The target is peroxisomal membrane associated protein 20 (pmp20) from Schizosaccharomyces pombe, and the binder is a 92-residue minibinder.

Target sequence: MVAVGSTLPKVTLWENKPEEVVEFPSQGKFIIVGVPGAFTPPCSSQVPGYIANEKQFAAKGISGIYVVAVNDVFVTKAWKKSFDGGEQSGVHFVADWNGEFTKAFDAGFDASGLLGPLRSKRYAAVVENGKVVKVFIENEVTDVDISSADKVLSSL

Starting binder sequence: MKIWIEVEIDPRTGFVYIFEVDSPEELERLLKLLMEYIKRLGVDKIEVRVRADDPEKARELAELIVRILKELGFTNIRVEIRGNEIRVTAEK

Predicted complex (target, then binder):
Amino acid sequence: MVAVGSTLPKVTLWENKPEEVVEFPSQGKFIIVGVPGAFTPPCSSQVPGYIANEKQFAAKGISGIYVVAVNDVFVTKAWKKSFDGGEQSGVHFVADWNGEFTKAFDAGFDASGLLGPLRSKRYAAVVENGKVVKVFIENEVTDVDISSADKVLSSL
Amino acid sequence: MKIWIEVEIDPRTGFVYIFEVDSPEELERLLKLLMEYIKRLGVDKIEVRVRADDPEKARELAELIVRILKELGFTNIRVEIRGNEIRVTAEK
């Protein structure tokens, strides 16, 4: 289970291109949204809320939103582009292609029946000054409820 | 039955877990797991906020929460029930 009070795993993540590394801020407040897989219906129903509310999150002091999926960067980039306003969005679509971040963050589950051997549970984590301060964890990976943009935003 | 839970670990830190579970048994498992972690953090104060979609279950859920917190060493436990909403504060 994702541990509040912990620091983030020091594991390389990618966005946009195979050589483009994600750097999480060391200061300030940002959000990690863990999802079971790009293009899946529940994940694709969740993400538009984060795109649509970027300014509202910024007004609450959120400097960035990072959607993390156990997919390669070609998949996560195409997924971002598939949303209305996605290409212009400041929301980061982050590739954890080998699942090492997800595993180290204690957020993985075995999705061998459909998606692959390791995928991310559905969660949102608020990170402040390098530490996890608030965690929203869905009971079922197919549920989009407490980790939705609306619910996370209202908690800030 | 749906049960929404917020567990605030020490109000000064603002550390919060937020969950939704489908039964009192899942709530019990979840709280016991969190309390083991919370003990390692060294906090002496916790607040558990719960909302259920069945208001007739509120007293049962409150009694469950109090029992778990007592088993884990909290002694100054305060309970507020308002319809389907439960707030339990506990201190060591």

The site on the target comprises the strand from Val132 to Ile137, the N-terminal segment from Met1 to Gly5, loop residues Glu138 to Glu140, Asp145 and Ile146, and Ser155 in a helix. All structures and binding effects here are computed, not measured.

## Round 1

Q: The starting binder has no reliable placement on the target, so its contacts are unknown. Compared with it, does a version with F15W in a loop and V16E in strand 2 have improved predicted binding?

A: No, predicted binding is about on a par, and neither mutation is kept. Binder Trp15 rests against target Val4, Gly5, Lys131 and Val133. Binder Glu16 lies against target Lys134 and forms backbone hydrogen bonds with Val133 and Val135. These contacts bring no clear gain.

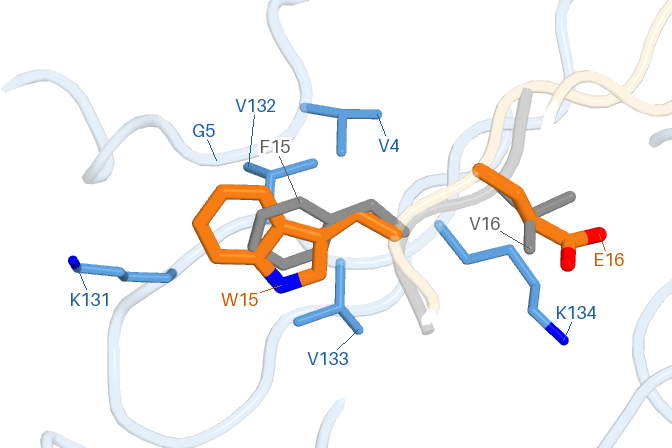
F15W and V16E near target Val4, Gly5 and Lys131 to Lys134, with old side chains gray, new ones orange and target residues blue. Here and below, any dashes link polar atoms that lie close in one sampled model; the text goes by what most predictions agree on, which may be fewer bonds.

## Round 2

Q: Binder Glu26, in helix 1, has no assignable contacts. If the charge reversal E26R were the only difference from the start, would predicted binding remain the same?

A: No, it would decrease, so the mutation is dropped. The binder still has no settled position from which to infer a reason.

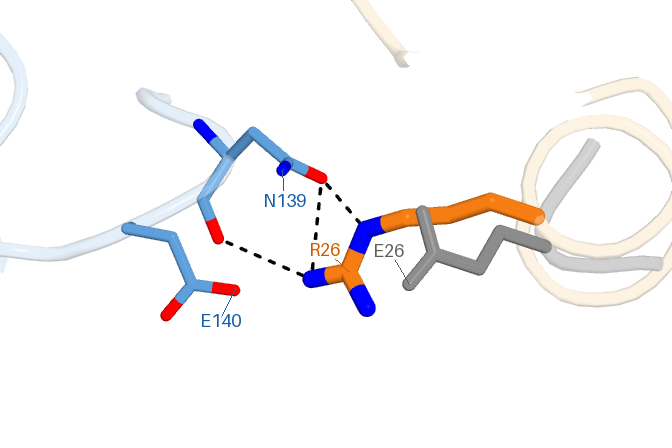
E26R with target Asn139 and Glu140.

## Round 3

Q: R29E, L33E and R40K make the starting binder's helix 1 more negative, at positions with unknown contacts. Are they likely to strengthen binding?

A: No, they are predicted to be roughly neutral. Placement remains uncertain, and the start is still the best design so far.

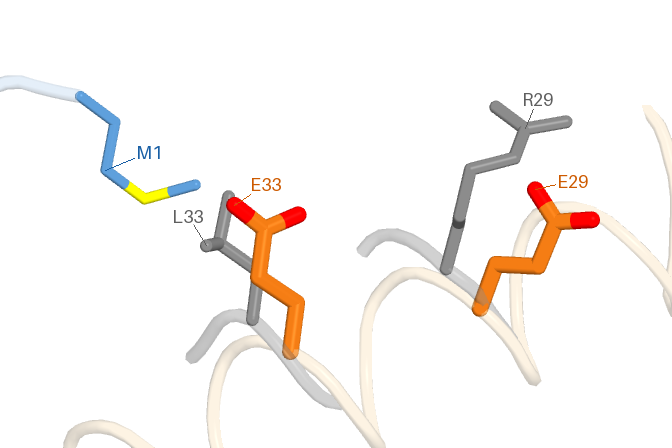
L33E and R29E with target Met1.

## Round 4

Q: W4I shrinks a side chain in strand 1, while I18F adds a ring and E20T removes a charge in strand 2. None of the old residues has known contacts. Briefly, what happens to predicted binding?

A: It improves greatly, and all three mutations are carried forward. Binder Phe18 nestles against target Lys134, Phe136, Ile146 and Ser155, while its backbone hydrogen-bonds to those of Val135 and Ile137. Binder Ile4 grazes target Ile146, and binder Thr20 lightly contacts target Ile137 to Asn139, Asp145 and Ile146.

Strand 2 appears to pair with the target strand, with the ring covering a largely nonpolar patch. Removing Glu20 may also avoid repulsion from nearby target acids, but no single mutation can be credited.

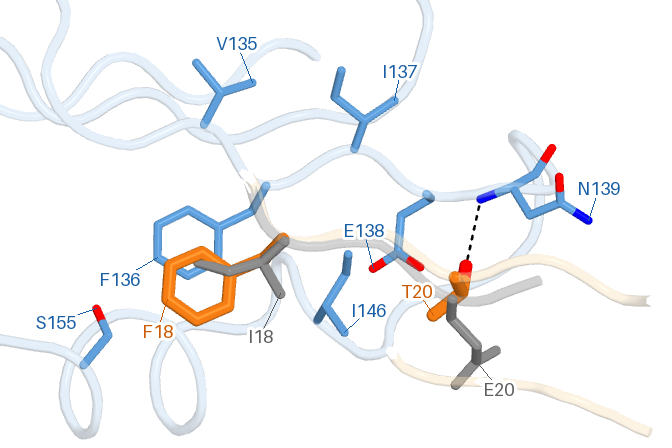
I18F and E20T with target Val135 to Asn139, Ile146 and Ser155.

## Round 5

Q: Binder Glu26 now hydrogen-bonds to target Asn139, while Leu69 in binder helix 2 makes no lasting target contact. Does an E26R, L69F version improve on the best design so far?

A: No, predicted binding declines sharply, and both are discarded. The binder loses its defined placement. Disturbing the hydrogen bond or crowding the fold could contribute, but the cause is unresolved.

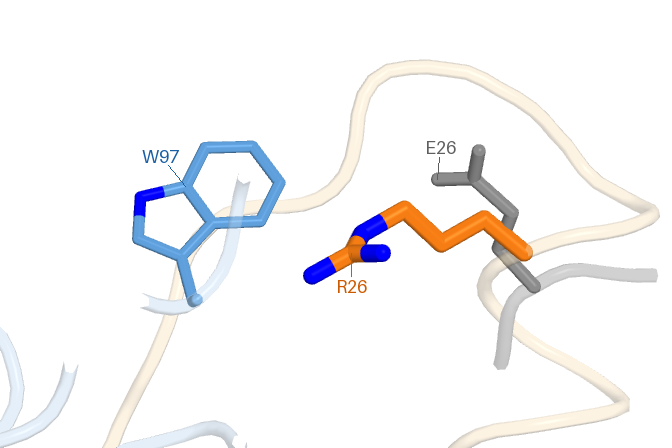
E26R with target Trp97, the old binder overlaid on the new pose.

## Round 6

Q: In binder helix 1, Arg29 has no consistent target partner and Leu33 just brushes target Met1. If R29E and L33E were the only differences, would predicted binding hold steady?

A: No, it would fall steeply, and the pair is rejected. The binder no longer docks convincingly, which the sparse original contacts do not explain.

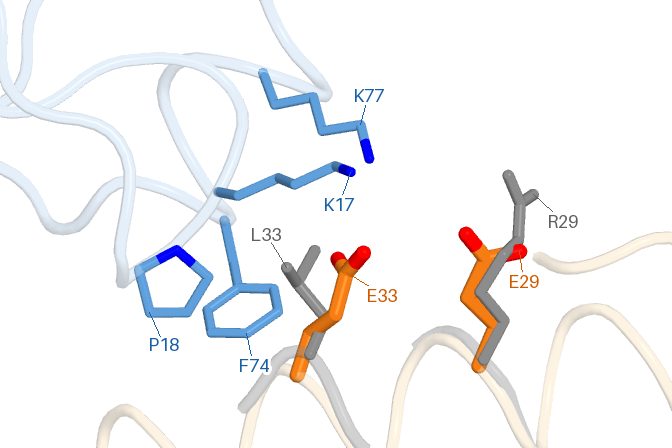
L33E and R29E with target Lys17, Pro18, Phe74 and Lys77, the old binder overlaid on the new pose.

## Round 7

Q: R29E and L33E now come with E36R in helix 1 and K92L at the binder's C-terminus. Of the old residues, only Leu33 reaches the target, grazing Met1. Is this set likely to strengthen binding?

A: No, it is predicted to weaken it and is not kept. Only Glu33 of the four meets the target, lying against Met1. Binder Ile9 gains contact with target Val4, and binder Tyr17 with target Val2 and Ile137.

Losses may outweigh these gains: binder Lys2 gives up its salt bridge to target Asp143, while binder Phe18 and Leu34 part from target Ser155 and Met1, respectively.

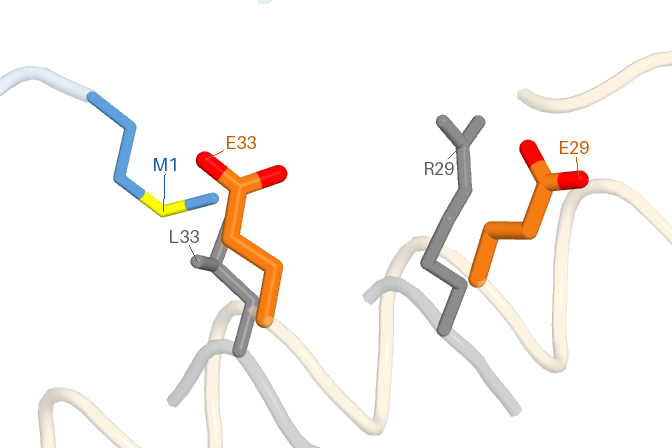
L33E and R29E beside target Met1.

## Round 8

Q: L33E alone puts an acid in place of the leucine that brushes target Met1. In brief, what is the effect on predicted binding?

A: Essentially none, so Leu33 stays. Binder Glu33 sits against target Met1, probably through its nonpolar stem, while binder Leu34 loses that contact. The two changes may cancel.

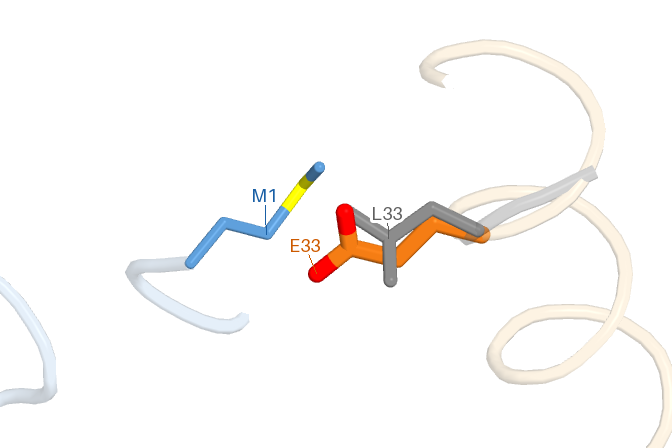
L33E beside target Met1.

## Round 9

Q: In binder strand 2, Phe18 covers the patch around target Phe136 and pairs with the target backbone, while Phe19 contacts target Met1 and Ile137. Does an F18W, F19I version outperform the best design so far?

A: No, predicted binding is far weaker, and both phenylalanines stay. No dependable pose emerges. Tryptophan may be too bulky for the patch, or isoleucine too short to replace its neighbouring ring.

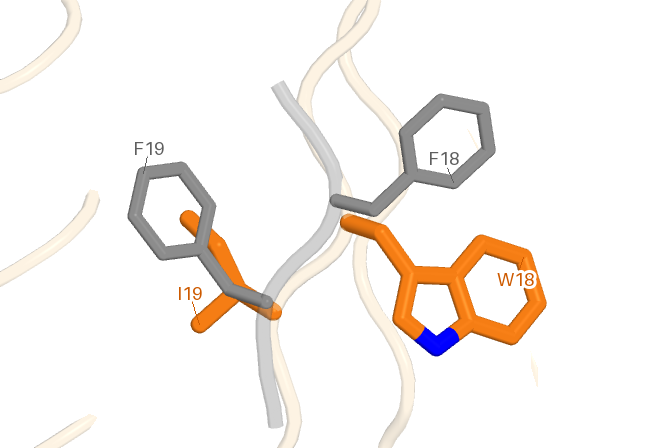
F18W and F19I, the old binder overlaid on the new pose, with no target residue near enough to draw.

## Round 10

Q: L33E, E36R and R40K alter helix 1, and L69F alters helix 2. Only Leu33 has even a light contact, with target Met1. With just these differences, would predicted binding remain the same?

A: No, it would increase, and all four are carried forward. Binder Glu33 rests on target Met1, the other three make no persistent target contact, and binder Lys2 loses its salt bridge to target Asp143. These contacts do not explain the gain, which may arise within the binder's fold.

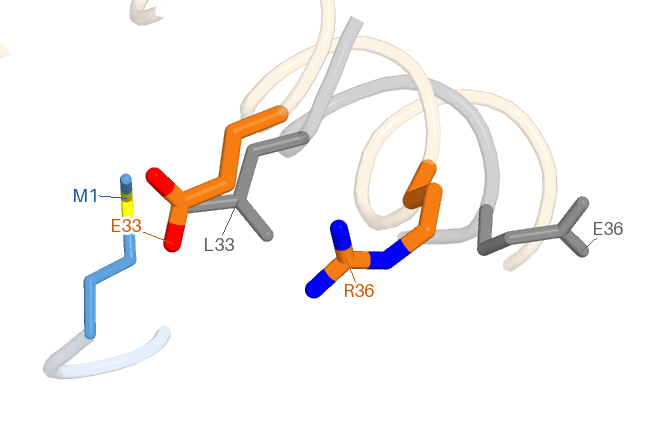
L33E and E36R with target Met1.

## Round 11

Q: Binder Tyr17 lies against target Met1, Val4 and Val135 and hydrogen-bonds to the backbone of Val2 and Val4. Binder Phe18 covers the target's Phe136 patch, and binder Val21 skims target Asn139. Are Y17M, F18L and V21T, all in strand 2, likely to strengthen binding?

A: No, they are predicted to weaken it greatly and are dropped. The binder's position becomes uncertain. Methionine and leucine are hydrophobic, but probably cannot replace the broad rings and the tyrosine hydroxyl.

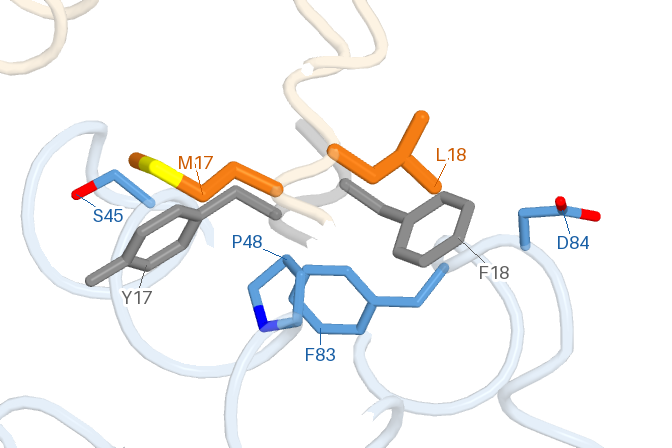
F18L and Y17M with target Ser45, Pro48, Phe83 and Asp84, the old binder overlaid on the new pose.

## Round 12

Q: Y17I and F18L replace the binder rings facing the target's N-terminus and Phe136 patch, leaving binder Val21 intact. Briefly, how does predicted binding respond?

A: It is severely impaired, and neither mutation is kept. Again there is no reliable pose. Since this happens without V21T, one or both rings probably matter.

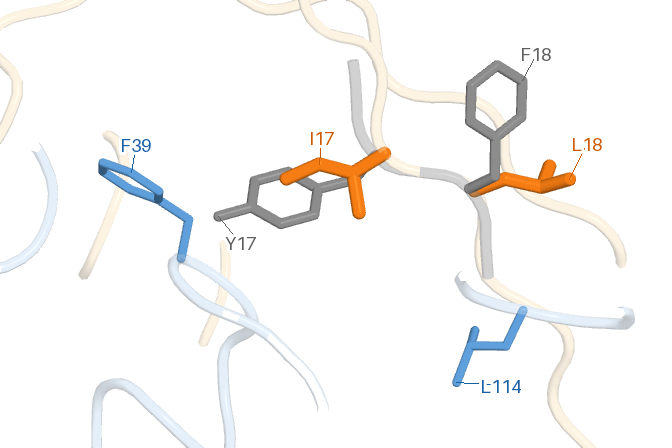
F18L and Y17I with target Phe39 and Leu114, the old binder overlaid on the new pose.

## Round 13

Q: Binder Glu26 hydrogen-bonds to target Asn139 but lies near the similarly charged target Glu140. Binder Arg29 and Lys92 have no regular target partners. Does an E26R, R29E, K92L version improve on the best design so far?

A: Yes, predicted binding improves slightly, and all three are kept. Binder Arg26 hydrogen-bonds to the backbone of target Asn139, while the other two stay off the interface. Relief of charge repulsion may help, but E26R is not isolated here and features in poorer designs in rounds 2 and 5, so any benefit seems to depend on context.

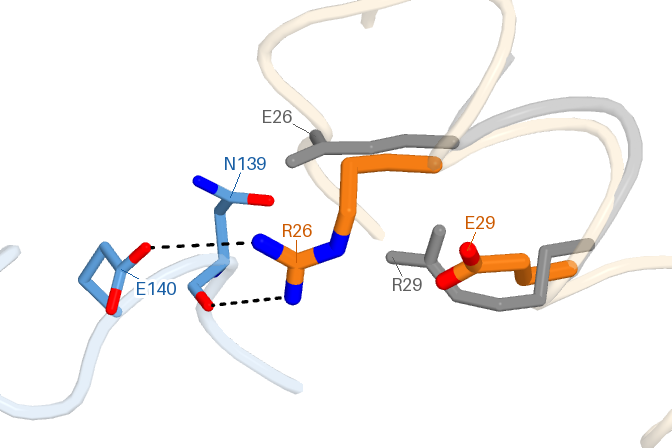
E26R and R29E with target Asn139 and Glu140.

## Round 14

Q: Binder Phe19, in strand 2, spans target Met1 and Ile137. If F19I were the only difference, would predicted binding stay the same?

A: No, it would decrease, so Phe19 remains. Ile19 keeps contact with target Ile137 but loses Met1, probably through its shorter reach. Gains elsewhere do not compensate: binder Ile9 meets target Val4, binder Tyr17 meets target Ala3, and binder Thr20 forms a backbone hydrogen bond with target Ile137.

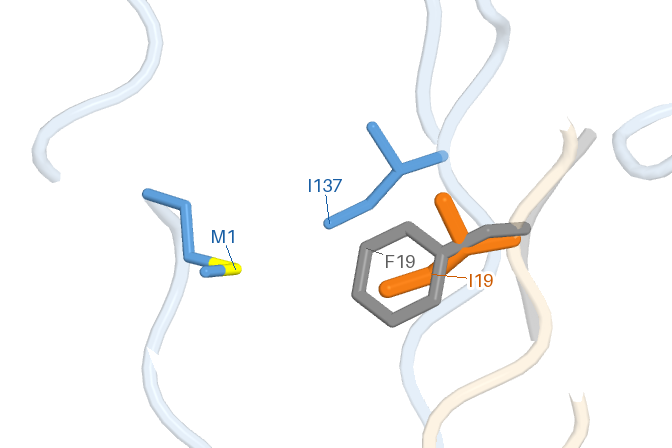
F19I with target Met1 and Ile137.

## What this target wants

The overall best design, from round 13, carries W4I, I18F, E20T, E26R, R29E, L33E, E36R, R40K, L69F and K92L. Its predicted binding is far better than the start's, with moderate confidence in the interface.

Final binder sequence: MKIIIEVEIDPRTGFVYFFTVDSPERLEELLKELMRYIKKLGVDKIEVRVRADDPEKARELAELIVRIFKELGFTNIRVEIRGNEIRVTAEL

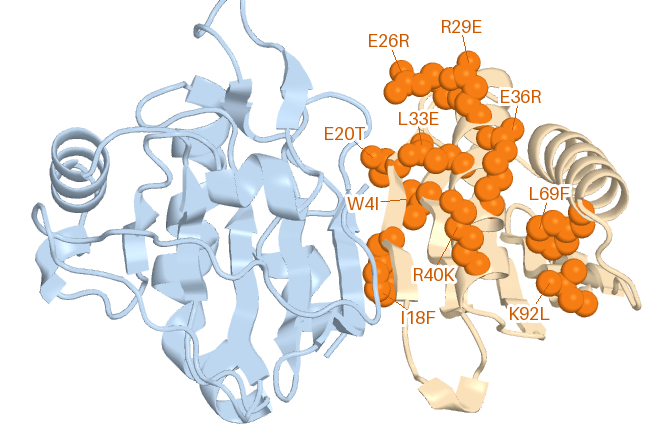
The final complex, with the target pale blue, the binder pale orange and side chains that differ from the start as orange spheres.

The predictions favor a binder strand that pairs with target Val133, Val135 and Ile137 through the backbone of binder Val16 and Phe18. They favor three aromatic side chains along it: Tyr17 to hydrogen-bond to the target's N-terminal backbone, Phe18 to cover target Phe136 and Ile146, and Phe19 to bridge target Met1 and Ile137.

Around this core, binder Phe15 and Tyr37 lie against the target's N-terminal segment, and the small, neutral Thr20 meets target Ile146. Polar side chains suit the acidic edge, where binder Lys2 forms a salt bridge with target Asp145, and binder Asp22 and Arg26 hydrogen-bond to target Asn139.

The predictions disfavor aliphatic replacements at binder positions 17 to 19 and tryptophan at 18, although only F19I is tested alone. Helix mutations give different predicted results in different combinations, so avoid assuming that their effects transfer between designs.